Biochemist: A tryptophan stands out among the strands of this site on our target, a ketosteroid isomerase homolog from Gammaproteobacteria.

The target is: MNIRLIKTLAAALLVFGSLSGAHATDSDRENIRAVLEAYEQVLNASDVAGVLKLYTDDGVFMAQHNPSAVGIHQLEAAYTGAFQAIDLNVEFDVVEVEVIADDWAFARTNSSGTLTINATGDKIPEGNQELFVLQKIDGNWKIARYAFSTTNPRH

The starting binder is: GKERTKRERAEELIEILQEIEKRFEKKLEEEGKNDPEKAAEYEAMLYMVMPMIEFLEKKLEEE

Computed backbone of the complex, before any changes:
Amino acid sequence: MNIRLIKTLAAALLVFGSLSGAHATDSDRENIRAVLEAYEQVLNASDVAGVLKLYTDDGVFMAQHNPSAVGIHQLEAAYTGAFQAIDLNVEFDVVEVEVIADDWAFARTNSSGTLTINATGDKIPEGNQELFVLQKIDGNWKIARYAFSTTNPRH
Amino acid sequence: GKERTKRERAEELIEILQEIEKRFEKKLEEEGKNDPEKAAEYEAMLYMVMPMIEFLEKKLEEE
């Protein structure tokens, strides 16, 4: 039993919330979750080409404490440098997915796991909360904007 | 048919980001009022989305 388009339209509050012109479908939410799952997999595999396929051509990666990486060439450089420096073993928990226009959505996640510093072998707890802004292009959801901030305690 | 100028694409994304910002502001007010943990989550989302808007607005002003 799914709470998809039909049940969403039956909810009085959601009908008014949908007046912004967006219709969330089971397919859209499932496809967005699949993009986030693919992102987790390519991060853990240190797969730069795989990451780039998930972004729009003009996508922006806004890593905490780093300059933004704007567009495919800067994205390639940022992820190449990151994967040379660290090895990620993380899990993303999807907290929220909202379709806000026919071809735009956002997703919130929490991530947790470990980061290995490749130069030293040190393993560090890794935890973040993330915001993804996604765009549907030619029927495929892609990451247009991605930002995160650490949830690790500072000590 | 859907080719847009670089300026038009930036303006569209600003509108989308402003809608996201409004949704997080509403969640903060409605769900965060009695739940400090949810309030912190929505505030963090606002801190992430606001620089996305500011970056694009600054690019448009420079042109």
């Amino acid at each position: 039993m799914n709470i998809r388009l039909i049940k969403t339209l039956a909810a009085a509050l959601l009908v008014f919330g949908s007046l912004s012109g967006a219709h969330a479908t089971d397919s859209d939410r499932e496809n967005i979750r699949a993009v986030l799952e693919a992102y987790e997999q390519v991060l853990n595999a240190s797969d730069v080409a795989g990451v780039l396929k998930l972004y729009t051509d003009d996508g922006v990666f806004m890593a905490q404490h780093n300059p933004s990486a704007v567009g495919i060439h800067q994205l390639e450089a940022a992820y190449t440098g990151a994967f040379q420096a660290i090895d990620l073993n993380v899990e993303f928990d999807v907290v929220e997915v909202e379709v806000i226009a026919d071809d735009w959505a956002f997703a919130r996640t929490n991530s947790s796991g470990t980061l290995t510093i490749n130069a030293t072998g040190d393993k560090i707890p890794e935890g973040n909360q993330e915001l993804f802004v996604l765009q549907k292009i030619d029927g495929n959801w892609k990451i247009a904007r991605y930002a995160f901030s650490t949830t690790n305690p500072r000590h | 048919g859907k080719e847009r100028t670089k300026r038009e694409r930036a303006e569209e994304l600003i509108e989308i980001l402003q809608e996201i910002e409004k949704r997080f502001e509403k969640k903060l007010e409605e769900e965060g009022k009695n739940d400090p943990e949810k309030a912190a989550e929505y505030e963090a989302m606002l801190y992430m989305v606001m620089p996305m808007i500011e970056f694009l607005e600054k690019k448009l002003e420079e042109e």

How do they meet?

Structural biologist: The binder's first helix lies against that tryptophan, Trp104, and the target's Ile100 and Phe106; its second crosses the target's Leu131. Every structure and binding effect here is computed, not measured. Each design mutates the parent sequence, our best binder so far.

Biochemist: Does phenylalanine 55 to leucine make predicted binding better or worse?

Structural biologist: Better, so it enters the parent sequence. On the second helix, Phe55 touches the target's loop residue Val70, whereas Leu55 meets Met62 on a strand. The smaller, branched side chain may fit that surface more comfortably.

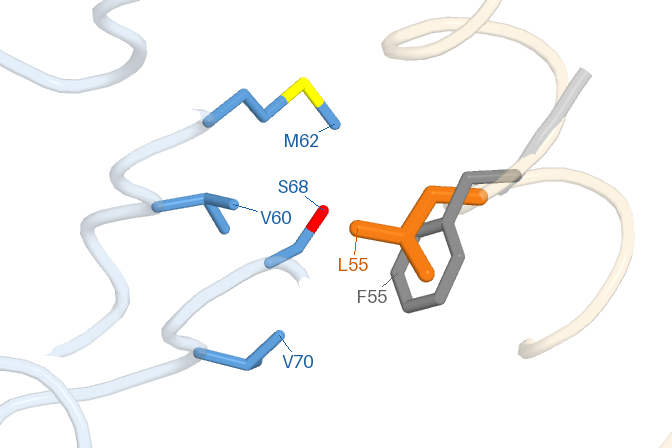
Phenylalanine 55 to leucine near the target's Met62 and Val70, with the old side chain gray, the new orange and target residues blue. Each close-up shows one of several predicted models, with close polar atoms joined by dashes; the text follows the consensus of the predictions, so the two can differ.

Biochemist: Is combining leucine 17 to tyrosine, arginine 23 to leucine and methionine 52 to phenylalanine an upgrade?

Structural biologist: No, a large predicted downgrade. Tyr17 keeps the target's Val133 and adds a hydrogen bond to Arg145, and Phe52 retains Met62 and Arg145. But Leu23 trades Ile100 and a salt bridge with Glu98 for Phe106. Lost charge pairing or bulkier rings could be responsible.

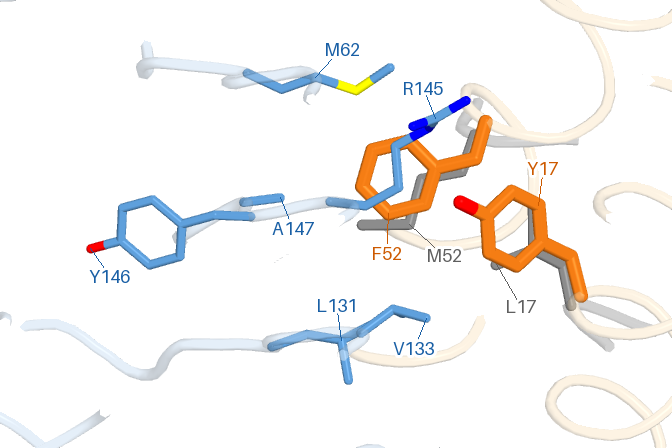
Methionine 52 to phenylalanine and leucine 17 to tyrosine, near the target's Met62, Val133 and Arg145.

Biochemist: Which way, if any, does glutamate 12 to glutamine move binding?

Structural biologist: It stays put in the prediction, so we keep Glu12. Glutamine still rests against the target's Trp104, shedding both a hydrogen bond to it and a like-charge encounter with Asp103. Those changes may cancel.

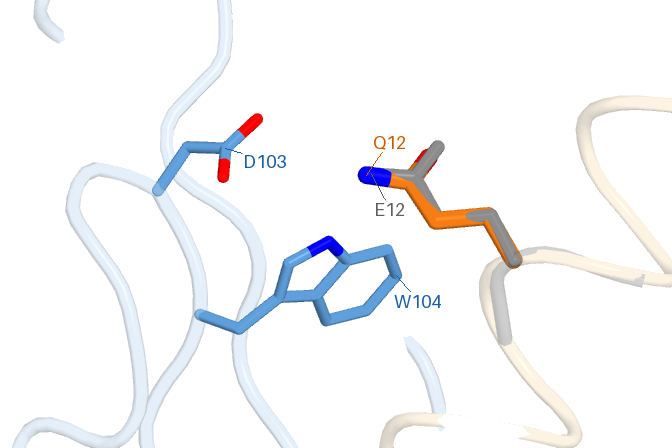
Glutamate 12 to glutamine beside the target's Asp103 and Trp104.

Biochemist: Do leucine 13 to phenylalanine, methionine 45 to isoleucine and leucine 55 to isoleucine together gain or lose affinity?

Structural biologist: They lose a great deal of predicted affinity. Phe13 adds the target's Val133 and Ala144, but Ile45 loses Gln129, and Ile55 leaves Met62, only grazing Val60 and Ser68. The binder's Lys27 also loses its bridge to the target's Glu98. Isoleucine branches near the backbone, which may suit these helical positions poorly.

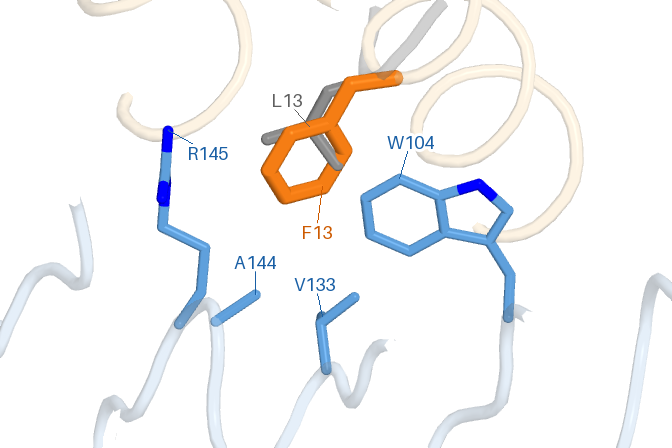
Leucine 13 to phenylalanine among the target's Trp104, Val133, Ala144 and Arg145.

Biochemist: Is binding better or worse with glutamate 12 to phenylalanine, leucine 13 to phenylalanine and valine 49 to tyrosine?

Structural biologist: Far worse, as predicted, with no reliable placement of the binder. Originally Glu12 and Leu13 touch the target's Trp104, and Val49 brushes Leu131. The new rings might crowd the interface, but this design cannot say which matters.

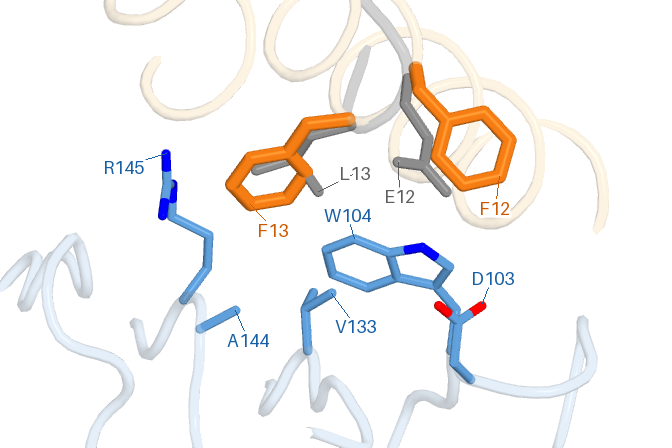
Leucine 13 and glutamate 12, each to phenylalanine, near the target's Trp104, with the variant laid onto the earlier pose.

Biochemist: Is glutamate 12 to leucine an upgrade?

Structural biologist: More of a predicted sidegrade, and we leave it behind. Leucine removes the charge near the target's Asp103 but loses the hydrogen bond and only skims Trp104. As with glutamine, Glu12's contacts look dispensable.

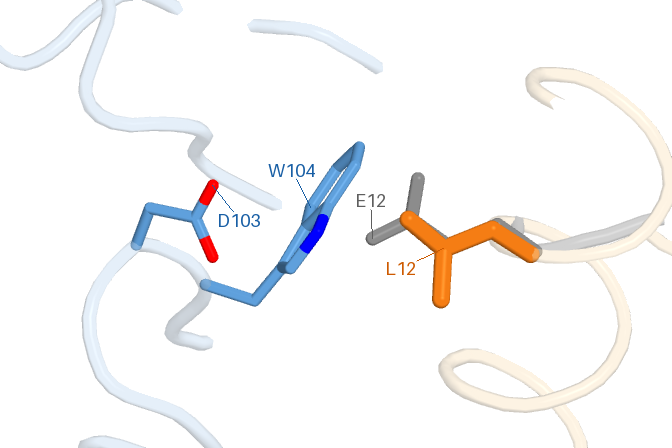
Glutamate 12 to leucine beside the target's Asp103 and Trp104.

Biochemist: In what direction does phenylalanine 24 to leucine move binding?

Structural biologist: Downward, in the prediction. Phe24, on the first helix, lies against the target's Phe106, Arg108 and Leu131. Leucine loses Leu131 and hardly reaches the others, suggesting that this spot needs the broad ring to fill it.

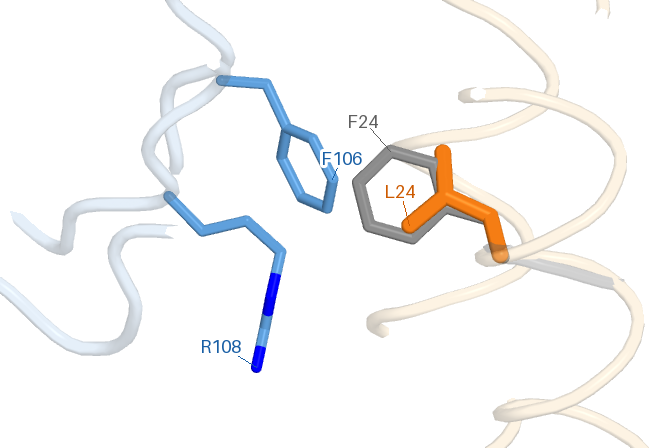
Phenylalanine 24 to leucine near the target's Phe106 and Arg108, with the old binder laid onto the new pose.

Biochemist: Is affinity gained or lost with isoleucine 20 to leucine, arginine 23 to phenylalanine and glutamate 37 to alanine?

Structural biologist: Lost, by a wide predicted margin. Leu20 keeps the target's Phe106 but gives up Ile100 and Val133. Phe23 sets an uncharged ring against Glu96 and Glu98, and the salt bridges from the binder's Arg23 and Lys27 disappear. Position 37 has no lasting contact either way. Poorer packing and unpartnered acids are both plausible causes.

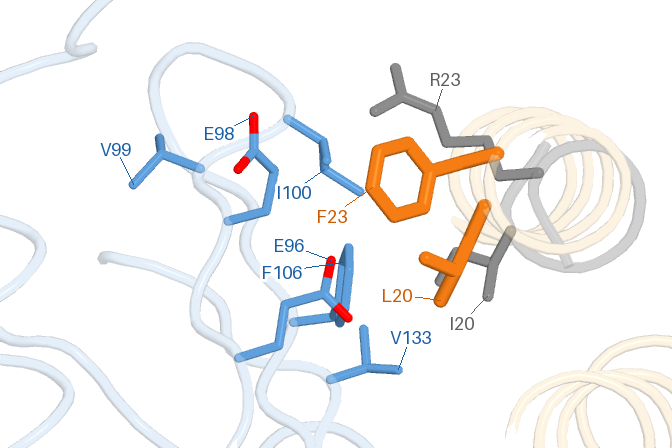
Arginine 23 to phenylalanine and isoleucine 20 to leucine, near the target's Glu98, Ile100 and Phe106.

Biochemist: Does leucine 17 to glutamate leave binding better or worse?

Structural biologist: Neither; predicted binding is about equal, and Leu17 stays. Glutamate exchanges nonpolar contact with the target's Val133 for a salt bridge with Arg145, apparently an even trade.

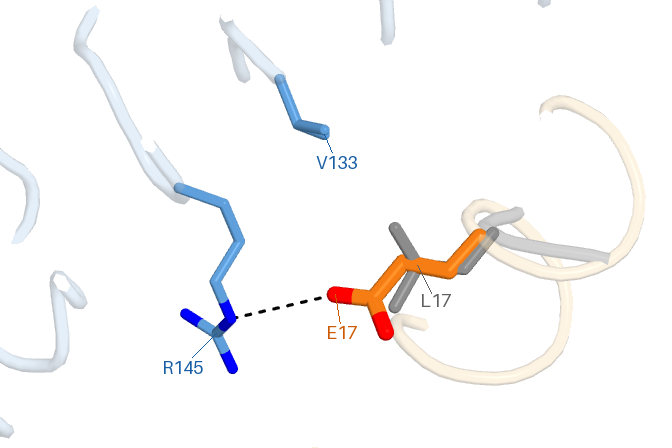
Leucine 17 to glutamate near the target's Val133 and Arg145.

Biochemist: Do isoleucine 16 to tyrosine, leucine 17 to tryptophan and methionine 45 to tyrosine make an upgrade?

Structural biologist: No, a steep predicted downgrade, without a trustworthy bound arrangement. In the parent sequence, Ile16 meets the target's Trp104, Leu17 meets Val133, and Met45 spans Arg108, Gln129 and Leu131. There may be too little room for these large aromatics together.

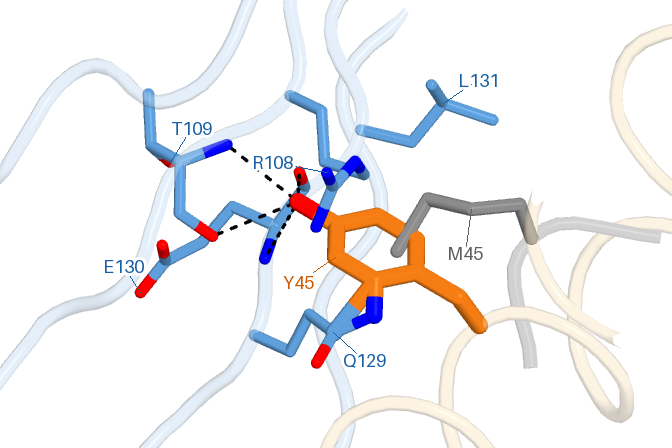
Methionine 45 to tyrosine near the target's Arg108, Gln129 and Leu131.

Biochemist: Where does glutamate 37 to lysine take binding?

Structural biologist: Essentially nowhere, by prediction, so it isn't kept. Neither side chain at this second-helix position engages the target consistently, which probably explains why reversing the charge matters so little.

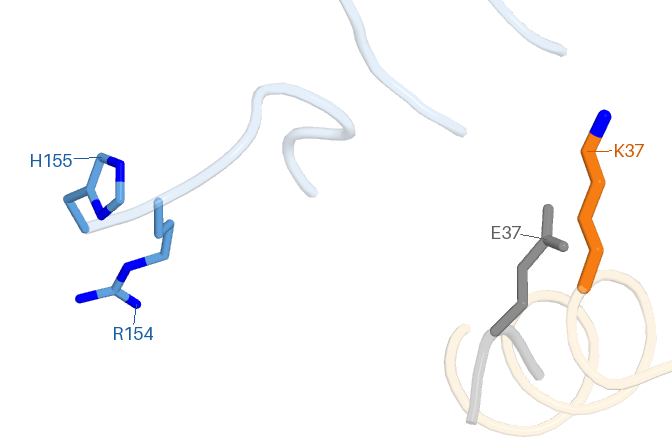
Glutamate 37 to lysine, shown with the target's Arg154 and His155.

Biochemist: Do phenylalanine 24 to tyrosine, glutamate 41 to leucine and methionine 48 to isoleucine gain or lose affinity?

Structural biologist: They lose predicted affinity heavily. Tyr24 hydrogen-bonds to the target's Glu96 and Arg108 but leaves Leu131. Leu41 still touches Arg108, without the salt bridge, and Ile48 drops Gln129 and Ser149. The binder's Lys27 loses its salt bridges too. The new hydrogen bonds seem insufficient compensation.

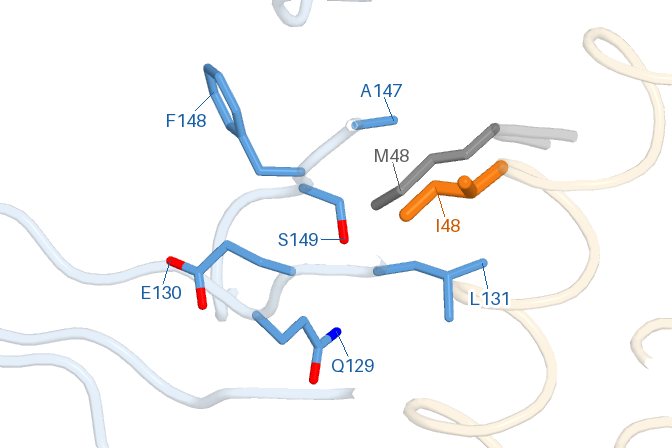
Methionine 48 to isoleucine near the target's Leu131, Ala147 and Phe148.

Biochemist: Is binding better or worse with valine 49 to tyrosine alone?

Structural biologist: Far worse in the prediction, and the binder's placement becomes uncertain. Valine only brushes the target's Leu131, yet may occupy a space too tight for a ring. This mutation could by itself account for the earlier result with phenylalanines at 12 and 13.

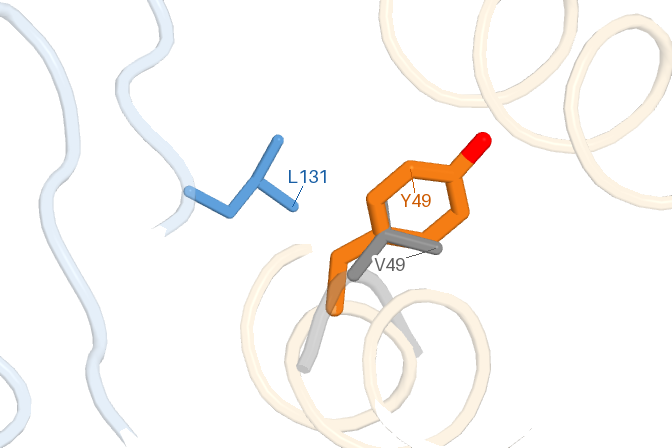
Valine 49 to tyrosine beside the target's Leu131.

Biochemist: Is proline 36 to glutamine an upgrade?

Structural biologist: A predicted sidegrade, so Pro36 remains. Glutamine frees the backbone from proline's constraint, but neither residue maintains contact with the target.

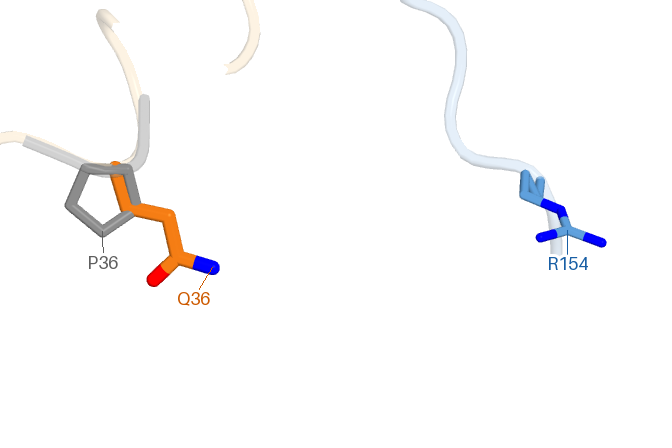
Proline 36 to glutamine, shown with the target's Arg154.

Biochemist: Which way does binding move with arginine 23 to asparagine, glutamate 37 to serine and methionine 52 to isoleucine?

Structural biologist: Sharply downward, as computed, leaving no dependable complex to inspect. Asparagine lacks the charge Arg23 offers the target's Glu98, and isoleucine lacks the flexible reach of Met52 toward Met62 and Arg145. Either could matter, probably more than the noncontacting position 37.

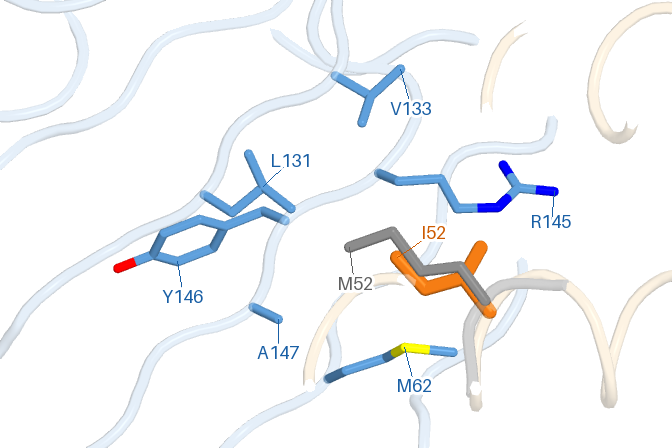
Methionine 52 to isoleucine near the target's Met62 and Arg145, with the variant laid onto the earlier pose.

Biochemist: Do arginine 4 to methionine, methionine 48 to leucine and leucine 56 to alanine gain or lose affinity?

Structural biologist: They gain predicted affinity, and all enter the parent sequence. Leu48 keeps the target's Leu131, Ala147 and Phe148, exchanging Gln129 and Ser149 for Glu130, while the binder's Ala44 picks up Gln129. Loop position 4 has no lasting contact before or after, and Ala56 gives up a faint one with the target's Arg145. The second helix may seat better, but no single mutation can take the credit.

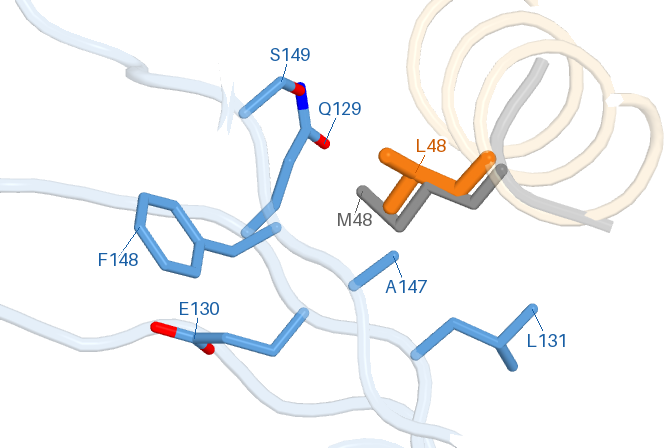
Methionine 48 to leucine near the target's Glu130, Leu131, Ala147 and Phe148, with the old binder laid onto the new pose.

Biochemist: Which design is best overall?

Structural biologist: That one, carrying Met4, Leu48, Leu55 and Ala56. It is predicted to bind far better than the starting binder, with a confidently modelled interface.

Its sequence is: GKEMTKRERAEELIEILQEIEKRFEKKLEEEGKNDPEKAAEYEAMLYLVMPMIELAEKKLEEE

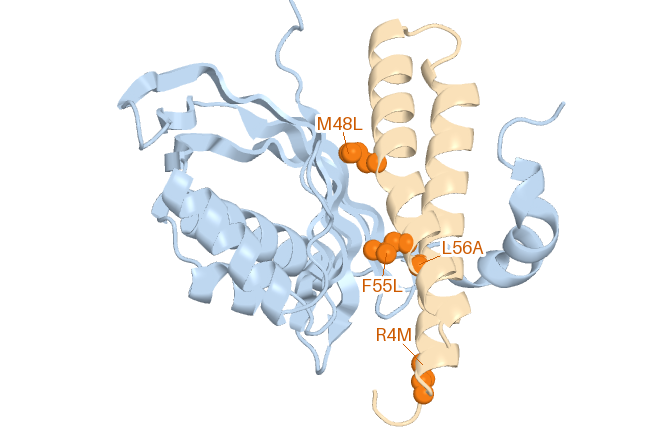
The final complex, with the target pale blue, the binder pale orange and side chains that differ from the start as orange spheres.

Biochemist: So what does this target want?

Structural biologist: The predictions favor a nonpolar core with charged edges. On the first helix, the binder's Leu13, Ile16 and Ile20 cover the target's Trp104, Ile100 and Phe106, and position 24 prefers phenylalanine to leucine. On the second, the favored set is Met45, Leu48, a compact Val49 and Met52 around the target's Leu131, with Leu55 against Val60 and Met62.

They also favor keeping the binder's Arg23 and Lys27 opposite the target's Glu96 and Glu98, and its Glu41 opposite Arg108, though those bridges are only ever lost in combined mutations. Binder positions 12, 17, 36 and 37 tolerate the single changes tried. Avoid tyrosine at 49, and be wary of adding several aromatics at once or putting isoleucine into the second helix's contact face.